The target was ribosome hibernation promoting factor.

Target sequence: MQVNITGHHVEITQALRNYVENKCERLERHFDQLTNIHVVLSVEKTRQKAEATLHVSKANVFASSEDEDMYTAIDDLVDKLDRQIKKHREKLTDHHRSEGIMKKQQQG

Starting antibody Fv, with its heavy chain (HC) and light chain (LC) each numbered sequentially: VH: QVQLVQSGAEVKKPGASVKVSCKASGYTVTDYFMNWVRQAPGQGLEWMGDINFKRGSTLYDKKFQGRVTMTRDTSISTAYMELSRLRSDDTAVYYCAREEDLPGKIYGMDVWGQGTTVTVSS VL: DIQMTQSPSFLSASVGDRVTITCRASQGDSDFLAWYQQKPEKAPKRLIYAASTLSSGVPSRFSGSGSGTEFTLTISSLQPEDFATYYCQQDGVFGITFGQGTKLEIK

Folding the sequences together gives this model.
Amino acid sequence: MQVNITGHHVEITQALRNYVENKCERLERHFDQLTNIHVVLSVEKTRQKAEATLHVSKANVFASSEDEDMYTAIDDLVDKLDRQIKKHREKLTDHHRSEGIMKKQQQG
Amino acid sequence: QVQLVQSGAEVKKPGASVKVSCKASGYTVTDYFMNWVRQAPGQGLEWMGDINFKRGSTLYDKKFQGRVTMTRDTSISTAYMELSRLRSDDTAVYYCAREEDLPGKIYGMDVWGQGTTVTVSS
Amino acid sequence: DIQMTQSPSFLSASVGDRVTITCRASQGDSDFLAWYQQKPEKAPKRLIYAASTLSSGVPSRFSGSGSGTEFTLTISSLQPEDFATYYCQQDGVFGITFGQGTKLEIK
């Protein structure tokens, strides 16, 4: 999975970049159809905001989180993404079950 | 013939650090995470963190964040776990355990090292 | 944070008995659950992964089931060599969590 990080009024330090990238690696361990994620980290006064658009096979998943602490906002963002991907995977599994016979002849 | 061989027992004083090694053989190490799991006497298993052998990326459990460092050397197929500022309640057996790196497939830890006893006493 | 609670913590049973151990997750639904057996002074051994898949070389009397927040390990006919402590393990986005363990004693 390709990870892109953009800062808006916040410096993307190596420590912050590593934190985001390591959390995204954890998402990839759980879901094999993730292609790329764009994470936007922003600060407004005392509010730390983390937003992401995650590309999953045939869909996009969006989440956002705010906290006084940026690392907490990132953790909550990743939790929300994980829950939304699971919900989409349940829908994809039902769809794949109906299409599964045709897809057995194709390789990834 | 897949094998994980850990370094020998350690006795440490409070405030010191310990570095445990785990040498892997019989498989392609870059296809795996290495987990570190400890077990205090008479207690259950406690996950400390993992490292991706290929990427070198780490994830630590919150209770060890700031005290634990996990590294690896792919050229000698060896993973390391270092725990600093030791306390008496860090006395435990420390295990390394491999886990396959397969997206969307989490199979747990299929091969474990023999364990390394670390004793922290004043 | 996901907490894993095993029940019972302690179990005494006879050879030939059917034994069931339950593992409950505090949140979420996750099918990334593994079961481990640990004998005294030995490293854990993986029995089951992905909730229900038997590891290679593990006797067929062991089986796993469940999904979401509740999982079970069943030993269909207890053998003397099954005396051990059993742990469930779940993988979440924030790391791995083990259950507290179930010590199985043979009467």
């Amino acid at each position: 999975m390709q990870v892109n990080i953009t800062g808006h009024h916040v410096e993307i330090t190596q420590a912050l970049r590593n934190y985001v990238e390591n959390k995204c690696e954890r998402l990839e361990r759980h879901f094999d159809q993730l292609t790329n994620i764009h994470v936007v980290l922003s600060v407004e006064k005392t509010r730390q905001k983390a937003e992401a658009t995650l590309h999953v096979s045939k869909a996009n998943v969006f989440a956002s989180s705010e906290d006084e602490d940026m690392y907490t906002a990132i953790d909550d963002l990743v939790d929300k993404l994980d829950r939304q991907i699971k919900k989409h995977r349940e829908k994809l599994t039902d769809h794949h079950r109906s299409e599964g016979i045709m897809k057995k002849q194709q390789q990834g | 013939q897949v094998q994980l061989v850990q370094s020998g027992a350690e006795v440490k004083k409070p405030g010191a650090s310990v570095k445990v090694s785990c040498k892997a053989s019989g498989y392609t190490v870059t296809d795996y995470f290495m987990n570190w799991v400890r077990q205090a006497p008479g207690q259950g298993l406690e996950w400390m963190g993992d490292i991706n052998f290929k990427r070198g990326s780490t994830l630590y459990d919150k209770k060890f964040q700031g005290r634990v460092t996990m590294t690896r050397d792919t050229s000698i197929s060896t993973a390391y776990m270092e725990l600093s500022r030791l306390r008496s309640d860090d006395t435990a057996v420390y295990y390394c355990a491999r886990e396959e790196d397969l997206p969307g497939k989490i199979y747990g830890m299929d091969v474990w090292g023999q364990g390394t006893t670390v004793t922290v006493s004043s | 944070d996901i907490q894993m609670t095993q029940s019972p913590s302690f179990l005494s049973a006879s050879v030939g008995d059917r034994v069931t151990i339950t593992c409950r997750a505090s949140q979420g639904d996750s099918d990334f659950l593994a079961w481990y057996q640990q004998k005294p002074e030995k490293a854990p051994k993986r029995l089951i992964y992905a909730a229900s898949t038997l590891s290679s070389g593990v006797p067929s009397r062991f089986s796993g089931s469940g999904s979401g927040t509740e999982f079970t390990l069943t030993i269909s006919s207890l053998q003397p060599e099954d005396f051990a402590t059993y742990y469930c393990q779940q993988d979440g986005v924030f790391g791995i969590t083990f259950g507290q363990g179930t010590k199985l004693e043979i009467k």

All structures and effects on binding here were computed, so they are plausible guesses rather than measurements.

The first mutant combined HC p.Gly104Ile in CDR-H3 with LC p.Val93Ile in CDR-L3. The glycine had made a backbone-to-backbone hydrogen bond with target Arg29, and the valine had rested against target His30, Val78 and Asp82. The prediction was a large regression from the starting design. No reliable pose emerged, so neither change could be singled out, and both were dropped.

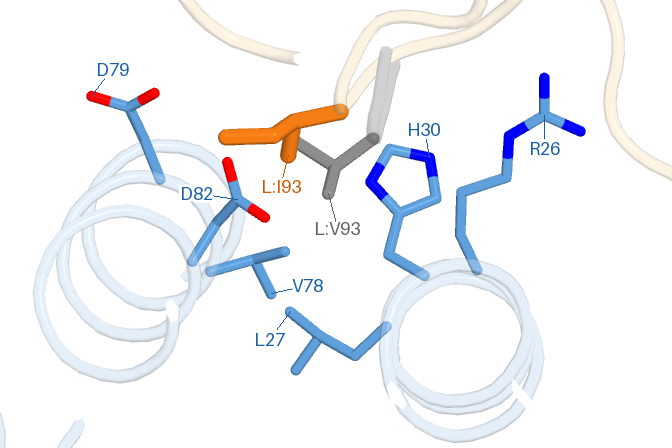
LC p.Val93Ile overlaid on the earlier pose near target His30, Val78 and Asp82, with the old side chain gray, the new one orange and target residues blue. Dashes in these pictures mark polar contacts in a single prediction; the text follows the consensus of the predictions, so the two can differ.

HC p.Gly104Asn changed only that glycine beside target Arg29. Predicted affinity declined steeply from the running best, and the binder could not be placed with confidence. The loop probably needed glycine's small size or backbone freedom, and the glycine stayed.

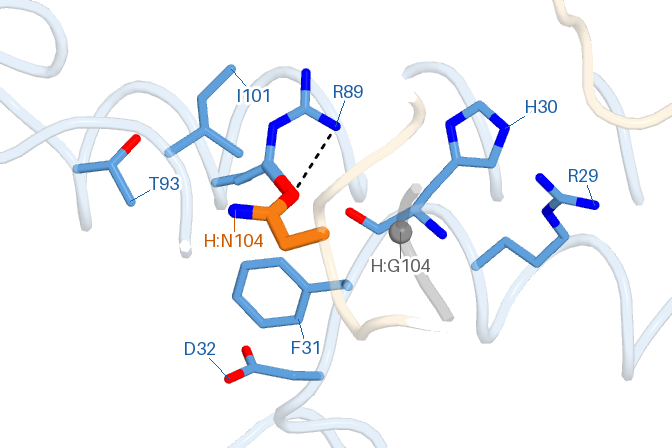
HC p.Gly104Asn near target Arg29, His30, Phe31 and Asp32.

LC p.Phe32Leu replaced a CDR-L1 ring that lay against target His30. This variant showed much poorer predicted binding and was discarded. It gave no trustworthy pose, but a shorter, branched side chain may have failed to cover the histidine.

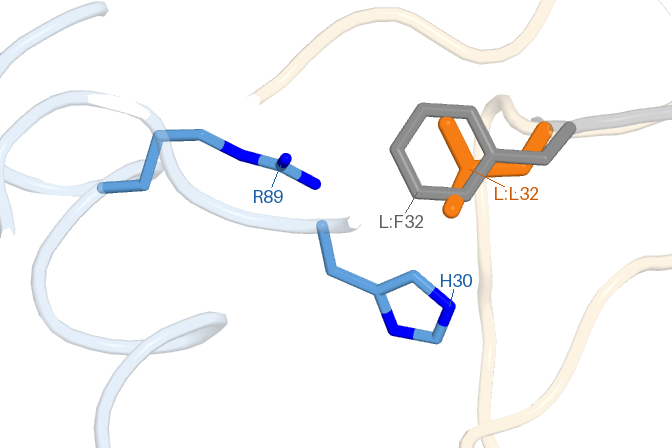
LC p.Phe32Leu near target His30 and Arg89.

HC p.Phe33Tyr added a hydroxyl to a CDR-H1 ring that touched target Glu25 and Arg29. The takeaway was that modelled binding improved, making this the running best. Tyrosine kept both contacts and hydrogen-bonded to target Glu25, although HC Asn52 lost its own bond there. The likely benefit was a donor for the carboxylate on a ring that already fitted.

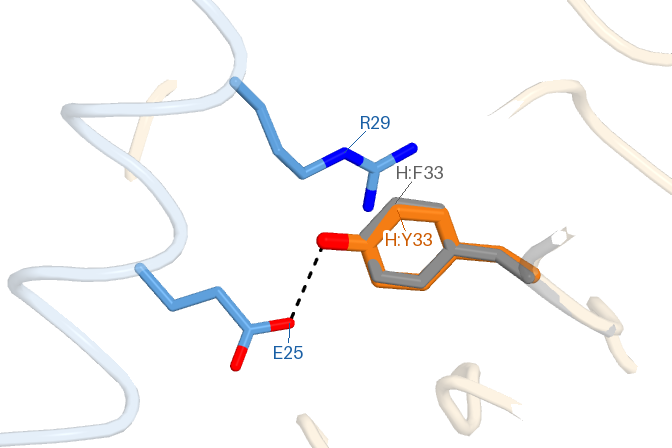
HC p.Phe33Tyr near target Glu25 and Arg29.

Next came HC p.Leu59Glu in CDR-H2 with LC p.Asp91Met in CDR-L3. The leucine had leaned on target Arg26, while the aspartate had formed a salt bridge with that arginine and a hydrogen bond with target His30. The pair left the predicted hold far looser and was rejected. No dependable pose was found, and losing either the nonpolar contact or the polar bonds could have been responsible.

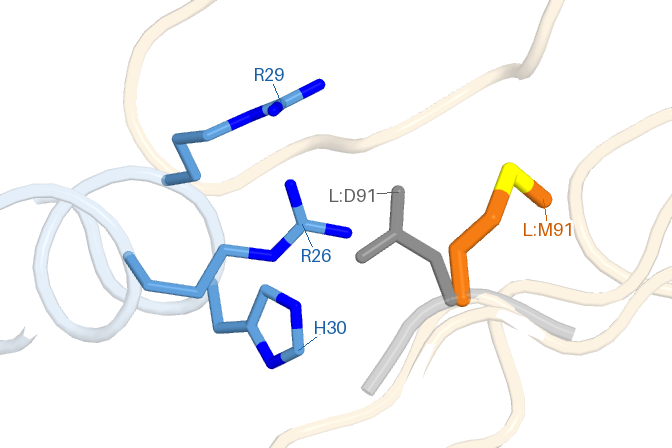
LC p.Asp91Met overlaid on the earlier pose near target Arg26, Arg29 and His30.

HC p.Asp50Tyr in CDR-H2 was paired with LC p.Phe94Tyr in CDR-L3. The aspartate had made salt bridges with target Arg26 and Arg29, and the phenylalanine had touched target Asp75 and Asp79. The computed effect on binding was neutral, and neither change was kept. HC Tyr50 lay against both arginines and hydrogen-bonded to target Arg26, perhaps making up for the lost charge, while LC Tyr94 preserved the old contacts.

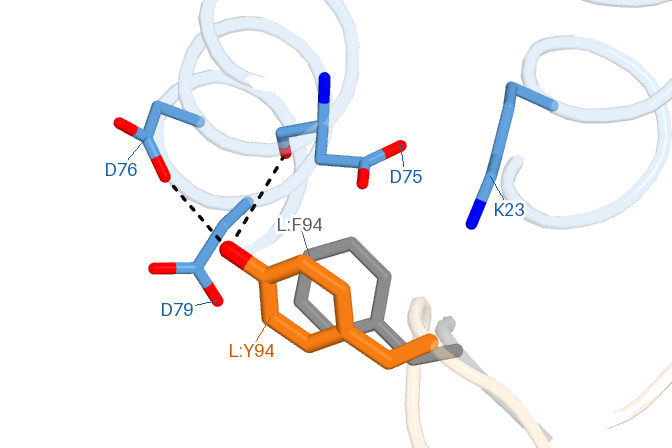
LC p.Phe94Tyr near target Lys23, Asp75 and Asp79.

HC p.Ser57Leu and HC p.Leu59Glu altered two CDR-H2 residues, a serine hydrogen-bonded to target Glu25 and the leucine against target Arg26. Against the target, this binder was predicted to fall far behind the running best, and it was set aside without a credible pose. Both mutants carrying HC Glu59 had now fared badly, which cast suspicion on it, though it was never tested alone.

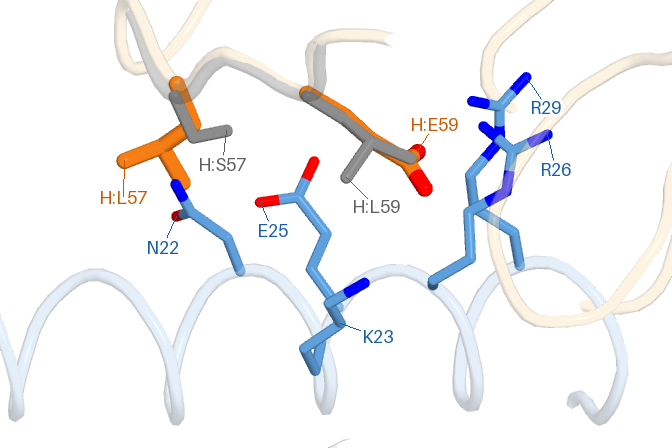
HC p.Ser57Leu and HC p.Leu59Glu overlaid on the earlier pose near target Glu25 and Arg26.

HC p.Gly104Glu put an acid in place of the glycine bonded to the backbone of target Arg29. Expected affinity declined, so the running best stood. Glutamate kept that bond, contacted target His30, Phe31 and Asp32, bonded to the Asp32 backbone and formed a salt bridge with target Arg89. Repulsion from target Asp32 may have hurt, but the uncharged asparagine had fared worse, suggesting that losing glycine was the shared cost.

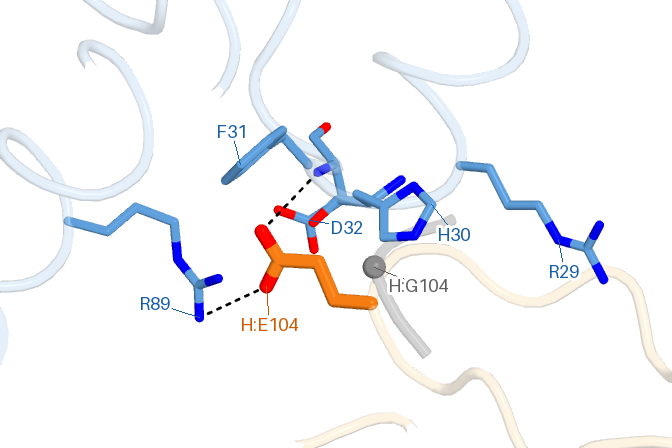
HC p.Gly104Glu near target Arg29, Asp32 and Arg89.

LC p.Phe32Met revisited the ring against target His30. The variant showed essentially unchanged predicted binding and was not adopted. Methionine maintained the contact, so an aromatic ring seemed unnecessary. Its long, flexible side chain could presumably reach where leucine could not.

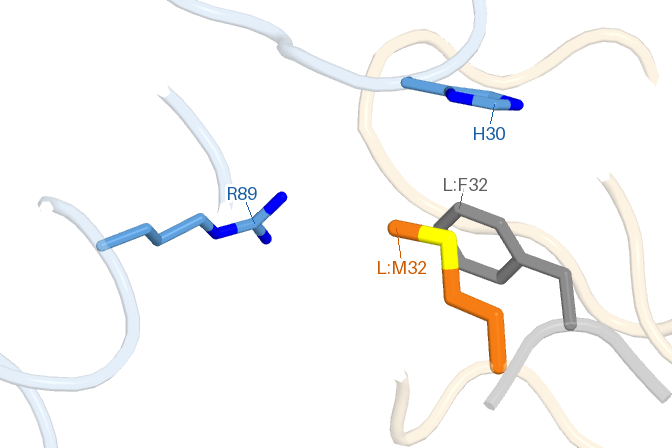
LC p.Phe32Met near target His30 and Arg89.

HC p.Asp101Asn and LC p.Asp91His removed two negative charges. The first aspartate, in CDR-H3, had no steady target contact, while the second had engaged target Arg26 and His30. Here modelled binding improved, and both changes joined the running best. LC His91 lay against target Arg29 and hydrogen-bonded to it, whereas HC Asn101 only grazed it. Elsewhere, HC Asn52 regained its bond to target Glu25, and two binder backbone bonds, to target Asn22 and Arg26, disappeared. A snugger fit around target Arg29 was a plausible reason, but the credit belonged to the pair.

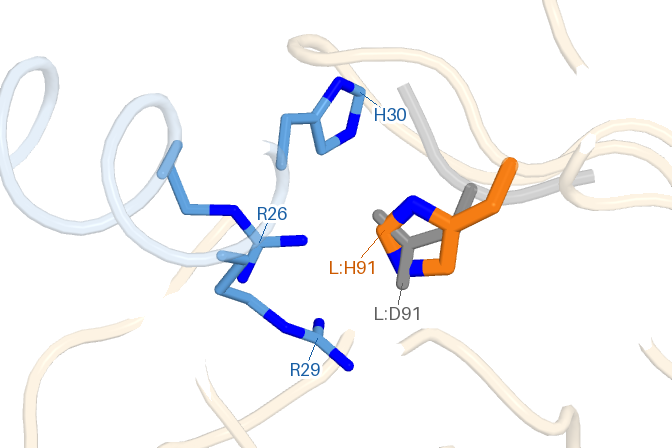
LC p.Asp91His near target Arg26, Arg29 and His30.

HC p.Pro103Arg came with LC p.Phe94Leu. The CDR-H3 proline had touched target Asp32, and the phenylalanine by then contacted target Lys23, Asp75, Val78 and Asp79. Together they left the predicted hold tighter and were carried forward. Arginine still lay against target Asp32, without a salt bridge, and leucine retained only target Asp75. HC Lys105 gained a backbone-to-backbone bond with target Arg29, so removing proline may have let the loop settle, although neither change was isolated.

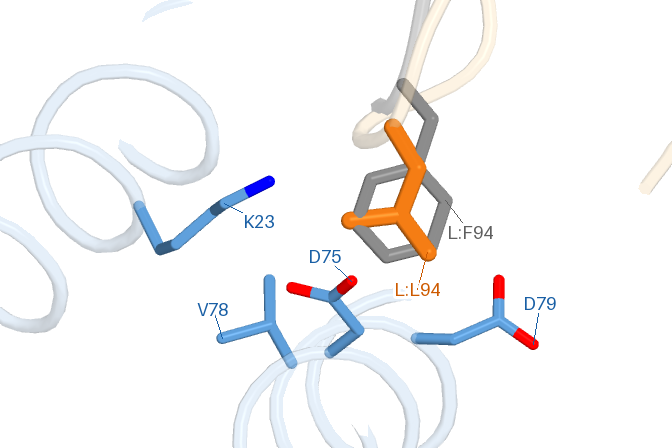
LC p.Phe94Leu near target Lys23, Asp75, Val78 and Asp79.

LC p.His91Glu replaced the histidine, which now hydrogen-bonded to target Arg29 and His30 and rested on the arginine. The computed effect was detrimental, and histidine stayed. Glutamate formed a salt bridge with target Arg29, but HC Asp50 lost its own. The two acids may have competed, leaving little to repay the loss of the ring's contacts.

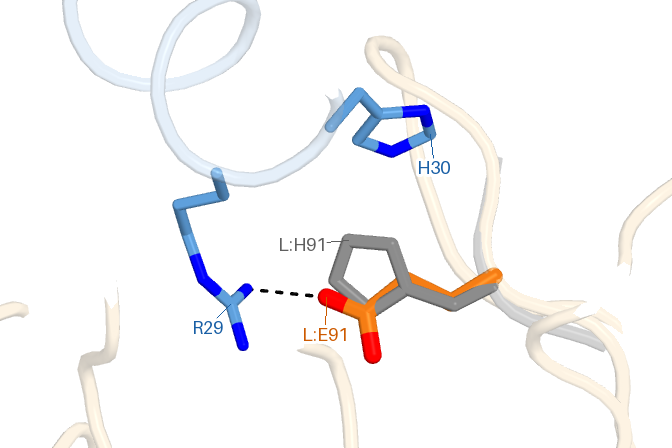
LC p.His91Glu near target Arg29 and His30.

HC p.Leu102Arg changed a CDR-H3 residue that only brushed target Glu28 and Arg29. The prediction was no real change from the running best, which was retained. Arginine merely skimmed target Arg29, suggesting that this side chain contributed little to the interface.

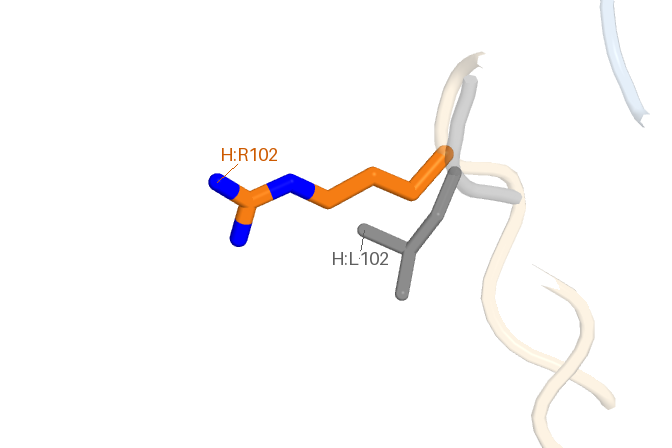
HC p.Leu102Arg, with no target residue close enough to be drawn.

HC p.Asp50Glu lengthened the acid paired with target Arg26 and Arg29, while LC p.Gln27Arg replaced a CDR-L1 glutamine hydrogen-bonded to target Arg83. Predicted affinity declined, and both were dropped. HC Glu50 kept both salt bridges. LC Arg27 gained one with target Asp79 but sat close to the positive target Arg83. That repulsion, or crowding by the longer acid, may have outweighed the gain.

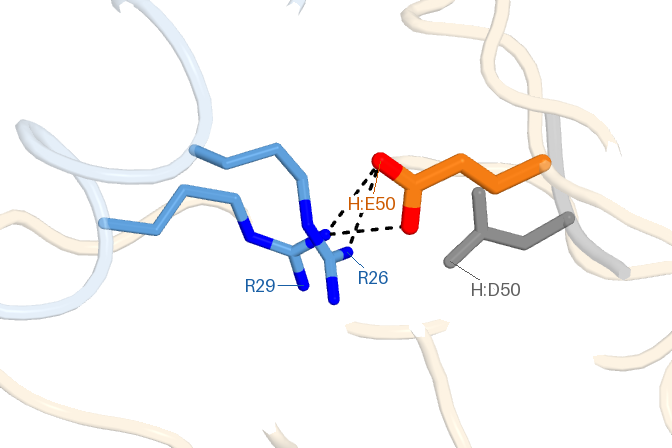
HC p.Asp50Glu near target Arg26 and Arg29.

HC p.Gly104Tyr replaced the glycine whose backbone now bonded to those of target Glu28 and Arg29. This variant showed far poorer modelled binding and was rejected. Tyrosine touched target Phe31 and Asp32 but kept only the bond to Arg29. HC Asp50 and HC Lys105 lost their links to that arginine, and HC Arg103 came off target Asp32. The bulky ring apparently displaced its neighbors, again pointing to a need for glycine.

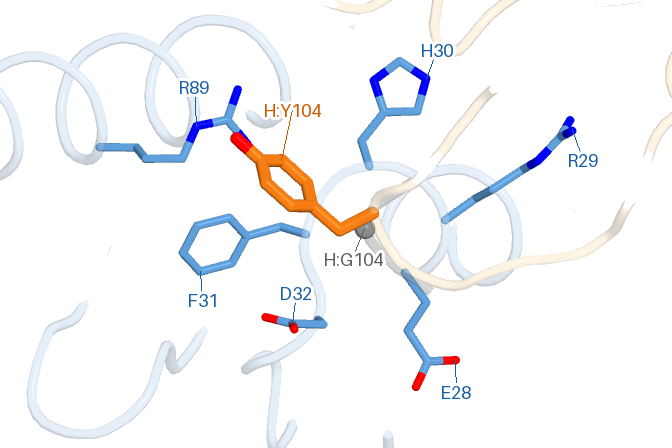
HC p.Gly104Tyr near target Glu28, Arg29, Phe31 and Asp32.

LC p.Asp29Asn in CDR-L1 was combined with LC p.Val93Arg. The aspartate had bonded through its backbone to target Lys86 while sitting near the like-charged target Asp82. The valine had nestled among target Arg26, Leu27, Val78 and Asp82. Predicted binding deteriorated sharply, and neither change was kept. LC Asn29 still bonded to target Lys86, while LC Arg93 paired with target Asp79, approached target Arg83 and gave up the contacts with target Leu27 and Val78. A long, charged side chain probably suited that partly nonpolar patch poorly, though the asparagine could have contributed.

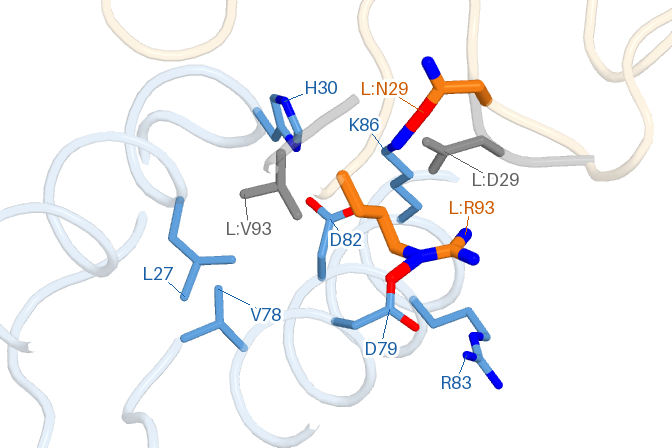
LC p.Val93Arg and LC p.Asp29Asn near target Leu27, Val78, Asp79, Asp82, Arg83 and Lys86.

HC p.Glu99Asp and HC p.Ile106Val shortened two CDR-H3 residues. The glutamate had formed a salt bridge with target Arg29, and the isoleucine had touched target Arg29 and His30. They left the expected hold about as it was and were not adopted. Both new residues still reached target Arg29, though the valine missed His30 and HC Asp50 lost its bridge to Arg29. New hydrogen bonds from HC Glu100 and HC Arg103 may have compensated.

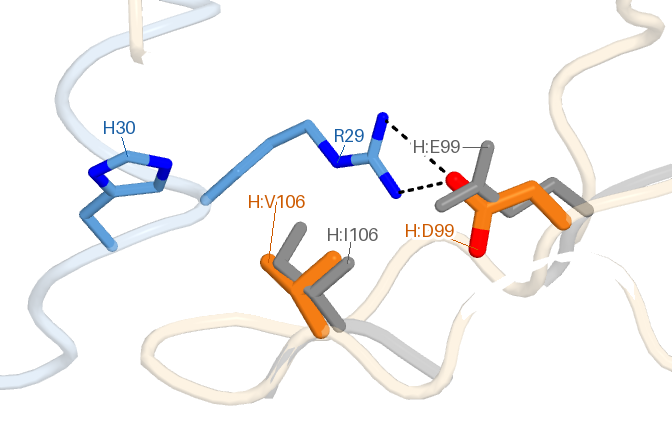
HC p.Ile106Val and HC p.Glu99Asp near target Arg29 and His30.

The best design overall carried HC p.Phe33Tyr, HC p.Asp101Asn, HC p.Pro103Arg, LC p.Asp91His and LC p.Phe94Leu. It was predicted to bind far better than the start, with a confidently modelled interface.

Final sequence: VH: QVQLVQSGAEVKKPGASVKVSCKASGYTVTDYYMNWVRQAPGQGLEWMGDINFKRGSTLYDKKFQGRVTMTRDTSISTAYMELSRLRSDDTAVYYCAREENLRGKIYGMDVWGQGTTVTVSS VL: DIQMTQSPSFLSASVGDRVTITCRASQGDSDFLAWYQQKPEKAPKRLIYAASTLSSGVPSRFSGSGSGTEFTLTISSLQPEDFATYYCQQHGVLGITFGQGTKLEIK

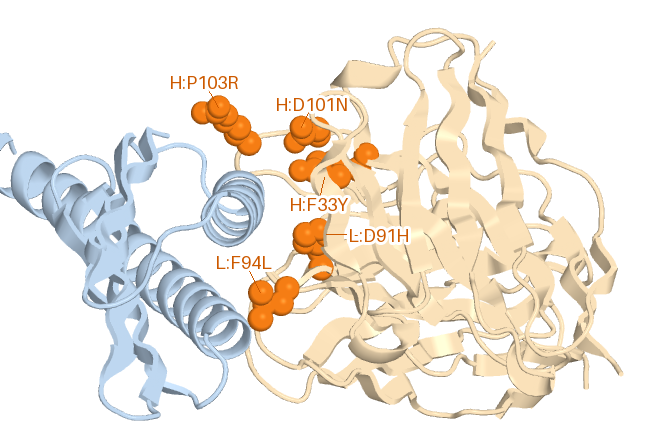
The final complex, with the target pale blue, the binder pale orange and side chains that differ from the start as orange spheres.

The predictions favored a binder that surrounded target Arg29 with varied chemistry: acids at HC 50 and 99, tyrosine at HC 33, histidine at LC 91, an aliphatic residue at HC 106, and backbone bonds from HC Gly104 and HC Lys105. Target Glu25 was served by hydrogen-bond donors at HC 33, 52 and 57 and by the charge of HC Arg55. Nonpolar contacts completed the site, with HC Leu59 on target Arg26, phenylalanine or methionine at LC 32 on target His30, and the compact LC Val93 against target Leu27 and Val78. Arginine at HC 103 and leucine at LC 94 were favored as a pair.

The predictions argued most clearly against replacing HC Gly104, and against leucine at LC 32 or glutamate at LC 91. Glutamate at HC 59 and arginine at LC 27 or 93 also looked risky, though only on the evidence of paired changes. Even on this highly charged surface, a new salt bridge was no assurance of better predicted binding, and preserving close packing and backbone hydrogen bonds appeared to matter more.